Interface changes in a minibinder against a Pseudoalteromonas solute-binding protein

A target arginine, met by three acidic side chains of the starting binder, marks the site studied here. The target is a solute-binding protein family 3/N-terminal domain-containing protein from Pseudoalteromonas, possibly one domain of it, and the binder is a 94-residue minibinder. All structures are predictions, and all differences in binding are computed from them rather than measured.

Target sequence: MLSLLTRLAVLSCCIAFDAASTPLPKLQVVTEEWVPYNYADEDGVIVGRATKKVREVLDAAGVEYDINLYPWARSMKLAKTQPNTMIYSIYRNADREKLFEWACPLMRPVRQYLFKLKSREDIQVNSIEEAKKYVISVVRGSVVHEYLVNLGFEAGVNLDITADPSASQKKLVAGRIDFLLTTEYTMYERLRLMGVDYGNVEPALEVRNSSDRRACMAFNLNTDKELINKIKRALAEHNKLFIGP

Starting design: MNFENLDELEEDFLEDAFILGMQFNAGRITREELEERASEALDEFKAKSKKEDPPAVDAFADFIANSSDEELKEKFDKPYDELLDYYRRAVRKS

The predicted pose of the binder on its target:
């Protein structure tokens, strides 16, 4: 007489066998506001050219994820301290090399400039060293912030450090800072949102603050290795189709 | 705005072309410089792209070459999303 307990034990073995497989963890994805690459739309959805590519890569990798937008310093802290966390639109350099697992490139090279008010005809700079006489606004913890500190710029002297890049934009327009370091597209779009004509500013100096100028995806060092490997492969396949040399 | 219908090379070209339009509207490059650099951007796109006859890219290049300075200023004084919608409509008409 086969007992009910024997039949339940067989079913439990099948259930236990199925439960032995562990799904990949959900990836937490963090970034900052940087039009047109990553930003929140009117409905609070994180969008932009870089965000679109990140979603395509993560979807192709079969990864579950959430994307959140924070001030850059907070996104950096989360990516440094929280397992299963990826930051994107991040520049890779020697100081950051050992802080993350890297998947590169995410983006093509993006040119950045020191922008000034066009009306400031008194400002003429041919090098970043000459800009030390002036106040440059930077986002806290950005590669630009690191670059300028390493060159001897000092907070409260010739650096204005902000958590919010739109605040830097307003300071430039008000004449409270001399320079804002950003891209032409980002400068244009933020000025347009303020109702300020792009012709009121001009690039004074191109700045090359990373060896490659191509932003990446970067993972917390304690992120699941299979998760990272799936994403790296999906990025490489995506880049093979669309990025030329 | 919907990026899903454009590939990454098309997005690169349209971003570059938009930046050139902004520079022109700001008085930093001449009409001749705009046309030359847009032509170079188009050639670079064609060297990389596998697409035959990319209508949105060709329509944008033709718009730069054939429009008055006033028409260019009007179009490039708009958000990026509105420019993309313009070129999608141009593709449908051709």
């Amino acid at each position: 007489m086969l007992s009910l307990l024997t039949r339940l034990a067989v079913l439990s073995c099948c259930i236990a066998f199925d439960a032995a497989s562990t799904p990949l963890p959900k990836l937490q994805v963090v970034t900052e506001e940087w039009v047109p690459y990553n930003y929140a739309d009117e409905d609070g959805v994180i969008v932009g050219r870089a965000t679109k590519k990140v979603r395509e890569v993560l979807d192709a990798a079969g990864v579950e994820y959430d994307i959140n937008l924070y001030p850059w310093a907070r996104s950096m802290k989360l990516a440094k301290t929280q397992p299963n966390t990826m930051i994107y639109s991040i520049y890779r350099n020697a100081d950051r090399e050992k802080l993350f697992e890297w998947a590169c490139p995410l983006m093509r090279p993006v040119r950045q400039y020191l922008f000034k008010l066009k009306s400031r005809e008194d400002i003429q700079v041919n090098s970043i060293e000459e800009a030390k006489k002036y106040v440059i606004s930077v986002v806290r913890g950005s590669v630009v912030h690191e670059y300028l500190v390493n060159l001897g710029f000092e907070a409260g002297v010739n650096l204005d450090i902000t958590a919010d890049p739109s605040a830097s934009q307003k300071k430039l327009v008000a004449g409270r800072i001399d320079f804002l370091l950003t891209t032409e597209y980002t400068m244009y779009e933020r000025l347009r949102l303020m109702g300020v004509d792009y012709g009121n500013v001009e690039p004074a100096l191109e700045v090359r603050n990373s060896s490659d100028r191509r932003a990446c995806m970067a993972f917390n060092l304690n992120t699941d290795k299979e998760l990272i490997n799936k994403i790296k492969r999906a990025l490489a396949e995506h880049n093979k189709l669309f990025i030329g040399p | 705005m919907n990026f899903e219908n454009l590939d990454e090379l098309e997005e690169d070209f349209l971003e570059d072309a938009f930046i050139l339009g902004m520079q022109f509207n700001a008085g930093r490059i001449t009409r001749e410089e705009l046309e030359e650099r847009a032509s170079e951007a188009l050639d670079e796109f064609k060297a990389k792209s596998k697409k035959e006859d990319p209508p949105a890219v060709d329509a944008f290049a033709d718009f730069i070459a054939n429009s008055s300075d006033e028409e260019l200023k009007e179009k490039f004084d708009k958000p990026y999303d509105e420019l993309l919608d313009y070129y999608r409509r141009a593709v449908r008409k051709s």

Each variant is made from the best design so far, called the parent. Changes are always in the binder, which meets the target mainly through its helices 1 and 4.

In the starting design, Glu8, Asp16 and Arg28 form salt bridges with target Lys53, Arg108 and Glu184, respectively, and binder Phe18 rests on target Tyr185 and Tyr188. Taken together, Glu8Asn/Asp16Ser/Phe18Asp/Arg28His appears to strongly disfavor predicted binding. The variant cannot be placed reliably, plausibly because three charges and an aromatic ring disappear at once.

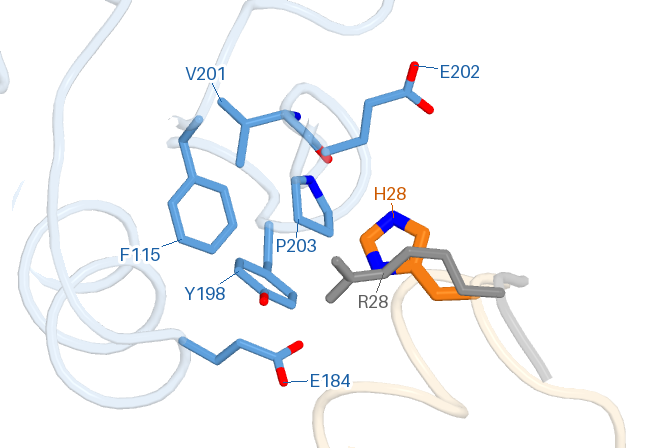
Arg28His, laid onto the parent's pose near target Glu184, Tyr198 and Pro203, with the old side chain gray, the new one orange and target residues blue. Each close-up shows one of several predicted models, with close polar atoms joined by dashes; some don't hold up in repeat predictions, and the text doesn't count them.

Glu11Gln/Asp12Leu neutralizes two acids that between them pair with target Arg49, Lys52 and Arg108. Built from the parent, this variant is predicted to be much the weaker binder. No dependable pose emerges, suggesting that this basic patch needs negative charge opposite it.

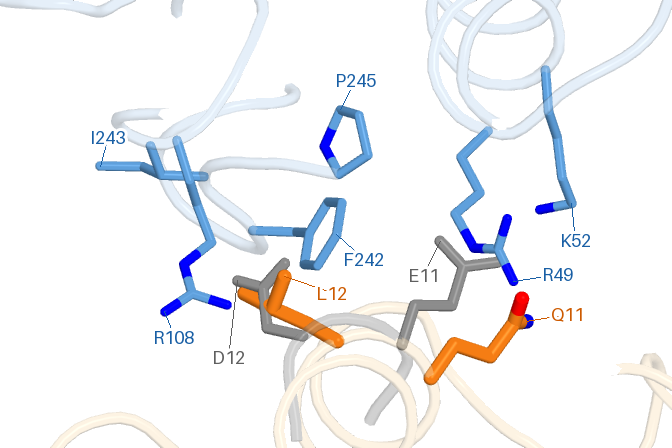
Glu11Gln and Asp12Leu, with target Arg49, Lys52 and Arg108.

Leu6Asp/Glu11Trp/Phe18Val/Asp77Leu alters Glu11 and Phe18 along with Leu6, whose backbone hydrogen-bonds to target Lys52, and Asp77, which grazes target Tyr188. Of the two designs, the better predicted binder is the parent. The pose moves, and Asp6 has no stable contact. Trp11 lies against target Arg49, Val18 against target Tyr185, and Leu77 against target Tyr188 and Arg192. This packing apparently does not make up for losses that include Glu11's salt bridges.

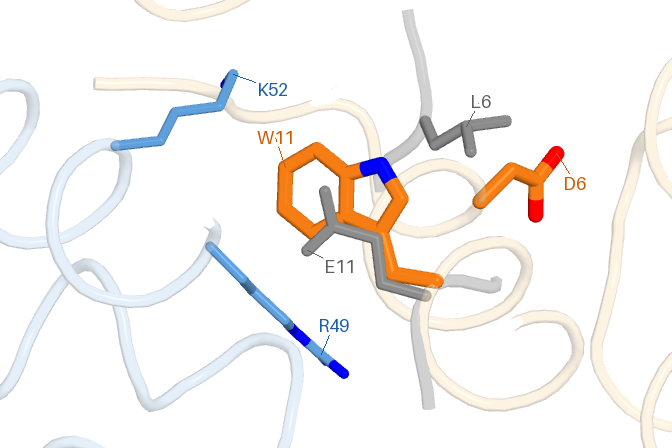
Glu11Trp and Leu6Asp, with target Arg49 and Lys52.

Binder Gln23 hydrogen-bonds to target Glu184, Ile19 skims target Glu184 and Tyr185, and binder Ala59 and Leu84 have no consistent partner. If Ile19Ala/Gln23Asp/Ala59Arg/Leu84Met is made, binding is expected to be far poorer. Asp23 brings a negative charge close to target Glu184, so repulsion probably contributes. The other new residues make no stable contact.

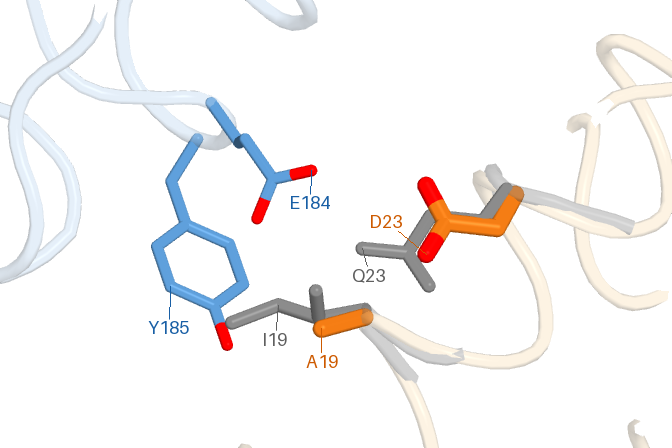
Gln23Asp and Ile19Ala, with target Glu184 and Tyr185.

Gln23Phe/Phe76Trp replaces the same glutamine and a phenylalanine whose backbone hydrogen-bonds to target Tyr188. Compared with the parent, its modelled binding is worse. Phe23 touches target Glu184 without hydrogen-bonding to it, and Trp76 disengages, so either lost bond could be responsible.

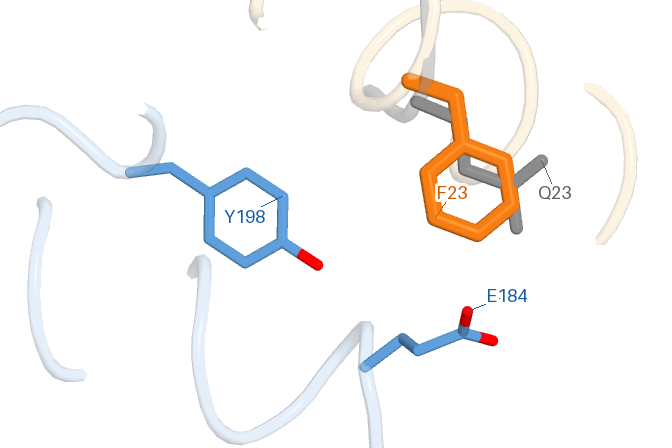
Gln23Phe, with target Glu184 and Tyr198.

Asp7Met/Glu8Val/Glu11Asp/Tyr80Trp changes two salt-bridging glutamates, plus Asp7 and Tyr80, which rest on target Phe242 and Tyr185, respectively. With these changes, the complex is predicted to form far less readily. Trp80 keeps its contact, but Met7 does not, Val8 touches only target Phe242, and Asp11 retains a salt bridge only to target Lys52. The lost pairings with target Lys53 and Arg49 are a likely cost.

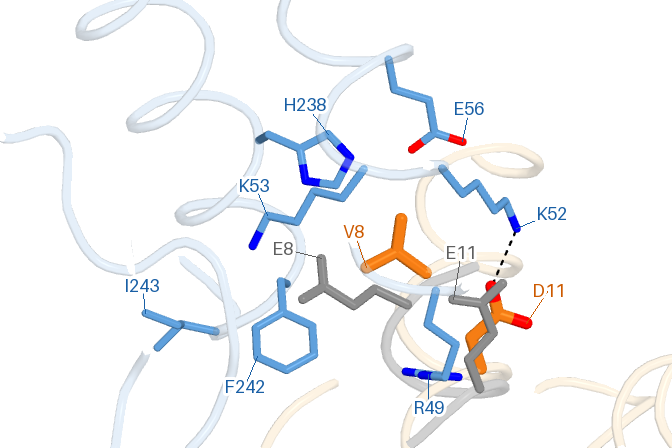
Glu8Val and Glu11Asp, with target Arg49, Lys52, Lys53 and Phe242.

Glu8Asp/Asp12Gln/Asp16Gln/Pro79Asp shortens the partner of target Lys53, neutralizes two partners of target Arg108 and replaces a proline lying against target Arg192. As a set, these changes appear to disfavor computed binding heavily. The binder's position becomes uncertain, perhaps because too little charge remains opposite the target's Arg49 and Arg108.

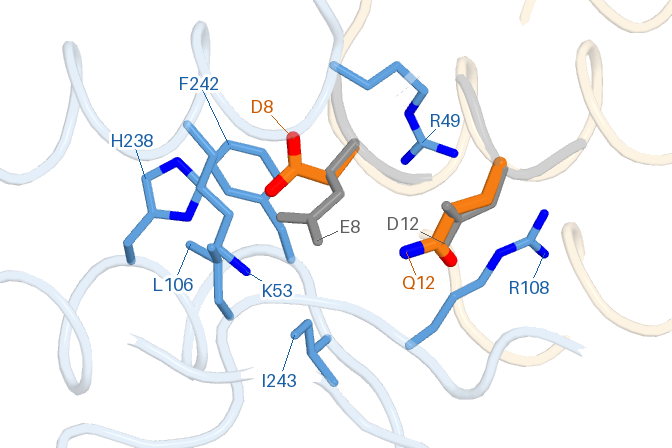
Glu8Asp and Asp12Gln, laid onto the parent's pose, with target Arg49, Lys53 and Arg108.

Leu9Asn/Pro79Ala replaces that proline and a leucine that contacts target Phe242. Set against the parent, this variant is predicted to be much the stronger binder, and both changes are carried forward. Asn9 still meets target Phe242, while Ala79 has no stable contact. The binder shifts, and its Tyr80 now lies against target Tyr188 and hydrogen-bonds to target Glu189, although Phe18's packing on target Tyr185 and Phe76's backbone hydrogen bond are lost. Removing the proline may let helix 4 settle more favorably, but neither change is tested alone.

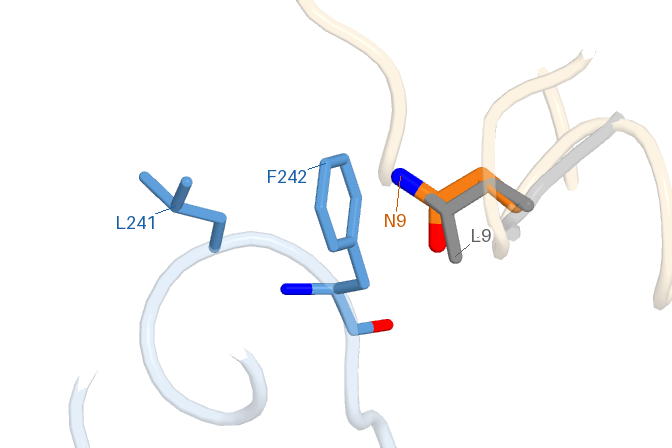
Leu9Asn, with target Leu241 and Phe242.

In the new parent, Glu15 pairs with target Arg49 and Arg108 and contacts target Tyr37 and Tyr185, while Tyr87 covers target Gly48, Arg49 and Lys52. Asp7 and Glu11 keep their original partners. Between the parent and Asp7Met/Glu11Gly/Glu15Asp/Tyr87Phe, the better modelled binder is the parent, by a wide margin. Asp15 keeps both salt bridges and Phe87 its packing, but Met7 and Gly11 lose contact, and Glu8 separates from target Lys53. Glycine probably costs helix stability as well as charge pairing.

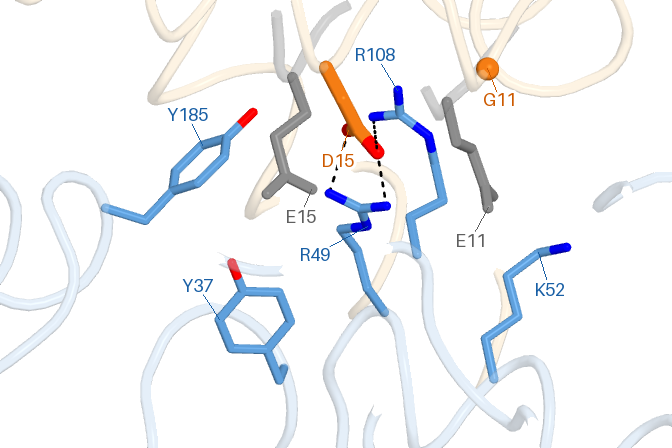
Glu15Asp and Glu11Gly, with target Tyr37, Arg49, Lys52 and Arg108.

Ile19 only brushes target Glu184, and binder Asp53 lies in a loop without stable target contact. If Ile19Leu/Asp53Glu is made, binding is expected to be comparable, and the parent is retained. Leu19 sits more fully against target Glu184 and Tyr185, which seems to add little here.

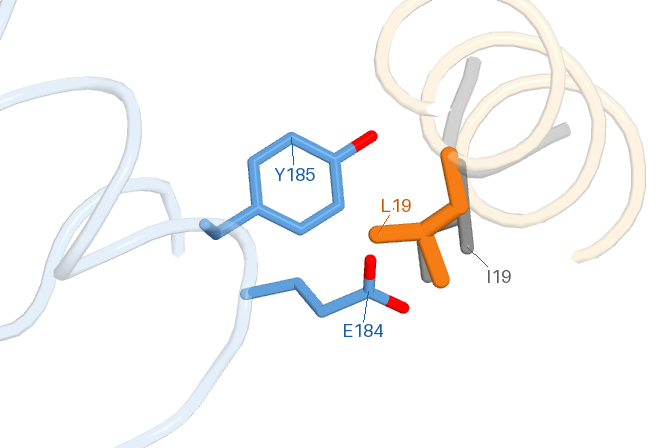
Ile19Leu, with target Glu184 and Tyr185.

Glu11Pro/Arg28Phe/Lys73Gly/Val91Lys removes the salt-bridging Glu11 and Arg28, the latter also hydrogen-bonded to target Tyr198 and the target's Val201 backbone. Lys73 has no steady partner, and Val91 nestles among target Val47, Thr51, Lys52 and Arg55. Computed binding is judged far worse than the parent's, and no reliable pose is found. Besides removing salt bridges, the changes may disturb two helices and put a lysine beside positive target residues.

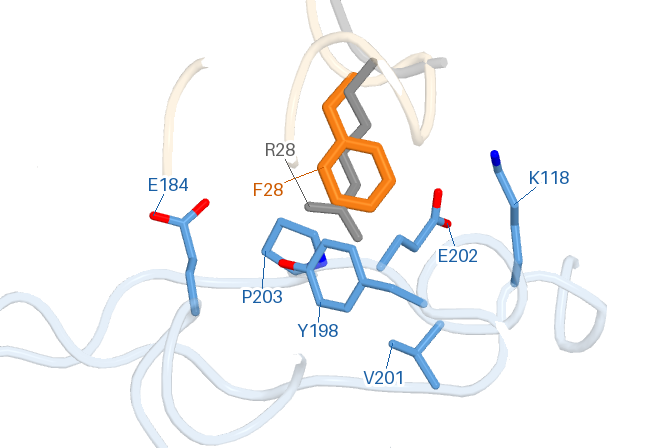
Arg28Phe, with target Glu184, Tyr198, Val201 and Pro203.

Glu8Leu/Met22Arg/Arg28Val/Ala90Tyr replaces the partners of target Lys53 and Glu184, a methionine lying across target Tyr185, Tyr188 and Tyr198, and an alanine touching target Lys52. Upon these changes, the modelled complex forms much less readily. Leu8 and Tyr90 find packing, but Leu8 cannot form a salt bridge and Val28 loses all of the arginine's contacts. Arg22 hydrogen-bonds to target Tyr188 yet approaches target Arg192, so repulsion may compound the losses.

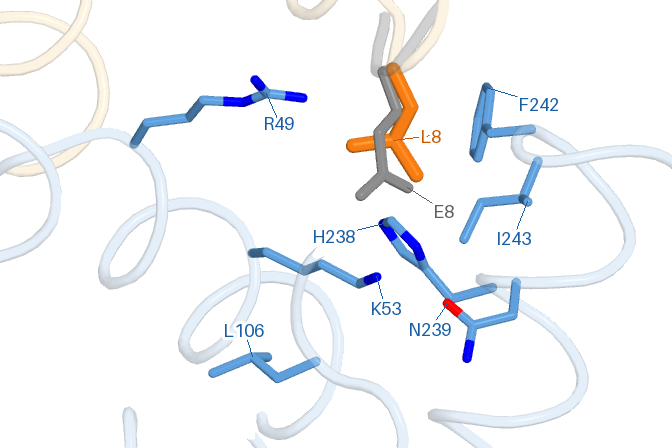
Glu8Leu, with target Lys53, His238 and Phe242.

Asp7 rests on target Phe242, and Leu83 just reaches target Tyr185. Taken as a pair, Asp7Pro/Leu83Ala appears to disfavor predicted binding. Pro7 keeps the packing and Ala83 loses only a marginal contact, so the contacts do not readily explain the result.

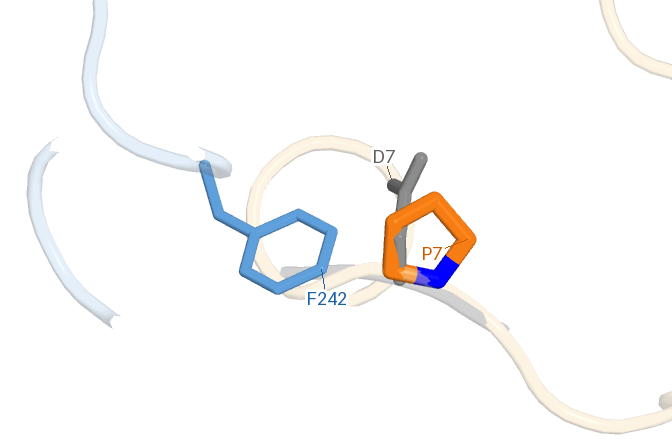
Asp7Pro, with target Phe242.

Phe76 and Arg88 lie against target Tyr188 and Asp41, respectively, while binder Phe18 and Leu84 touch the target only lightly. Built from the parent, Phe18Tyr/Phe76Tyr/Leu84Pro/Arg88His is predicted to be the weaker binder. Tyr18 gains packing and a hydrogen bond to target Glu189, but Tyr76 loosens, Pro84 and His88 lack stable contacts, and binder Tyr87 and Ala90 leave target Lys52. The proline may distort the end of helix 4.

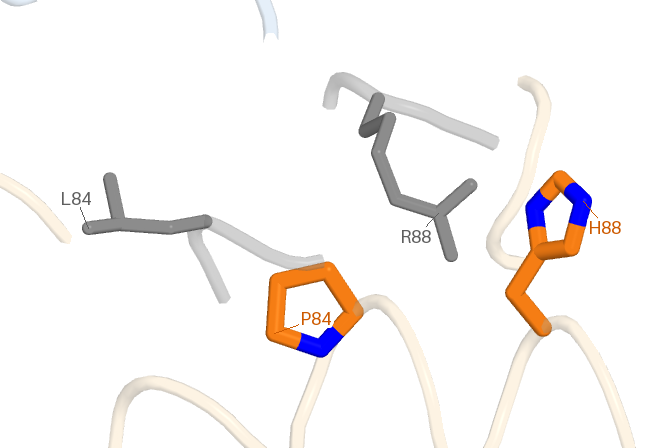
Arg88His and Leu84Pro, with the parent laid onto the variant's pose and no target residue near enough to draw.

Asp12Gln/Arg28Leu/Leu83Tyr/Val91Tyr removes two salt-bridging residues and enlarges those near target Tyr185 and Val47. Of parent and variant, the parent is the better computed binder. Gln12 hydrogen-bonds to target Arg49, Leu28 touches only target Pro203, Tyr83 stays peripheral, and Tyr91 keeps only target Lys52 and Arg55. Binder Glu11, Glu15 and Asp16 also each lose a salt bridge, suggesting a wider weakening of the charge network.

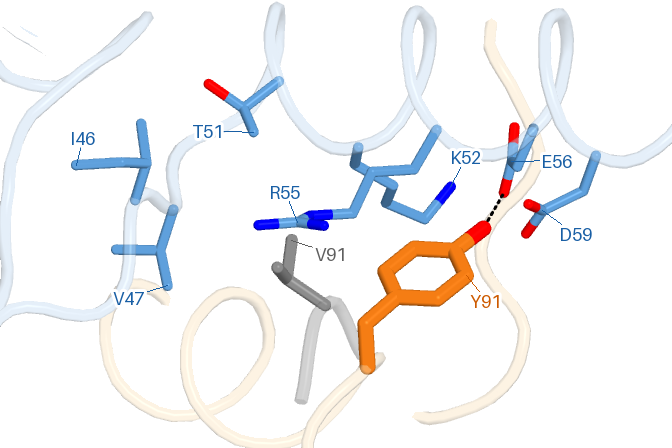
Val91Tyr, with target Val47, Thr51, Lys52 and Arg55.

The parent's Glu11 and Asp12 still pair with target Arg49, Lys52 and Arg108. With Glu11Pro/Asp12Tyr, binding is expected to be far poorer. Pro11 makes no stable contact, while Tyr12 lies against target Arg108 and Phe242. The ring apparently cannot offset the missing charges, and proline may also strain helix 1.

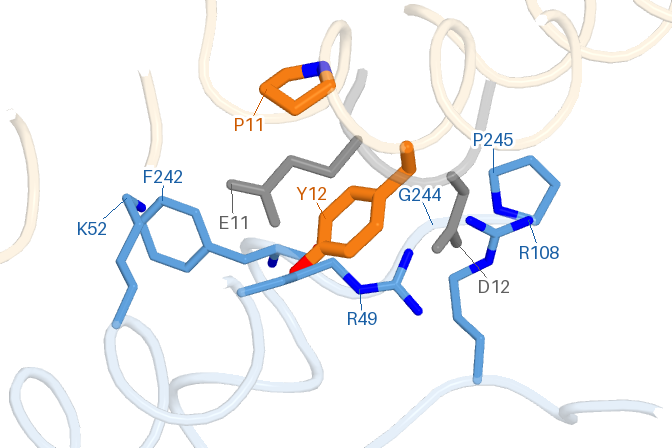
Asp12Tyr and Glu11Pro, with target Arg49, Lys52, Arg108 and Phe242.

Lys73Arg/Val91Ala swaps a lysine that has no steady partner and trims the valine beside target Val47, Thr51, Lys52 and Arg55. Its predicted binding is judged equivalent, and the parent stays. Ala91 still touches target Val47 and Lys52, and its backbone hydrogen-bonds to target Arg55, which may explain the tolerance.

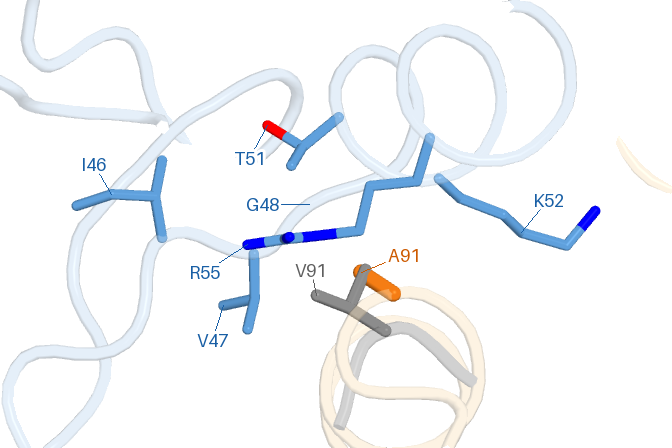
Val91Ala, with target Val47, Thr51, Lys52 and Arg55.

Ile19Leu/Glu40Ala/Ala65Leu/Leu83Phe changes Ile19 and Leu83, which graze target Glu184 and Tyr185, respectively, and two residues of helices 2 and 3 with no stable target contact. Upon these changes, the complex is predicted to form more readily, and all four are kept. Only Leu19 steadily contacts the target, at its Glu184 and Tyr185. Elsewhere, Glu8 reaches target His238, the Asp12 backbone hydrogen-bonds to target Arg108, and Glu15 gives up target Tyr37 while packing against target Arg49. Leu19 makes the same contacts in the neutral Ile19Leu/Asp53Glu variant, so the other changes may contribute indirectly, perhaps through the binder's fold.

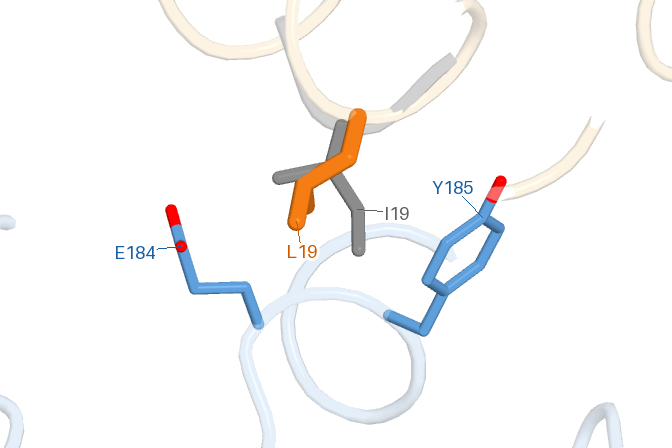
Ile19Leu in this variant, with target Glu184 and Tyr185.

The best design overall carries Leu9Asn/Ile19Leu/Glu40Ala/Ala65Leu/Pro79Ala/Leu83Phe. It is predicted to bind far better than the starting design, with a confidently modelled interface.

Final design: MNFENLDENEEDFLEDAFLLGMQFNAGRITREELEERASAALDEFKAKSKKEDPPAVDAFADFILNSSDEELKEKFDKAYDEFLDYYRRAVRKS

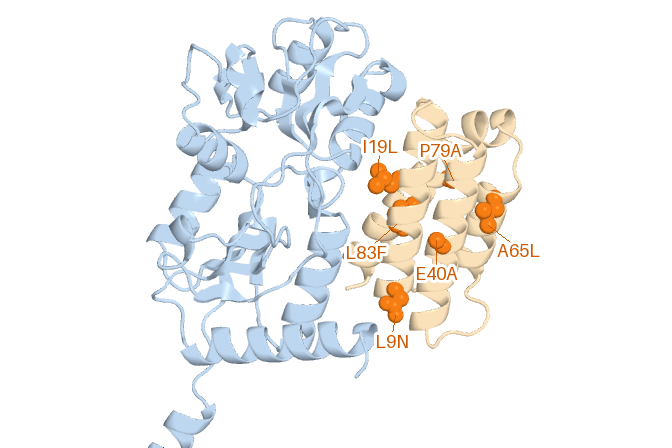
The whole final complex, with the target pale blue, the binder pale orange and side chains that differ from the start as orange spheres.

The predictions favor an acidic face on binder helix 1, with Glu8, Glu11, Asp12, Glu15 and Asp16 opposite target Arg49, Lys52, Lys53 and Arg108. Every variant that alters this face has poorer predicted binding, although none isolates one position. Further along, they favor hydrophobic residues at binder positions 19 and 22 by the target's Tyr185, Tyr188 and Tyr198 cluster, with a neutral hydrogen-bonding Gln23 and a positive Arg28 facing target Glu184.

On helix 4, the favored design sets aromatic Phe76 and Tyr80 against target Tyr188, and Tyr87 against target Arg49 and Lys52. Binder Asp81 pairs with target Arg192, binder Arg88 and Arg92 meet the acidic patch around target Asp41, and a small nonpolar residue suits binder position 91. Both predicted gains leave the charged interface residues in place and change modest contacts or positions outside the interface. The predictions disfavor variants that trade salt bridges for bulk, put like charges beside target Glu184 or Arg192, or introduce proline or glycine into the contacting helices.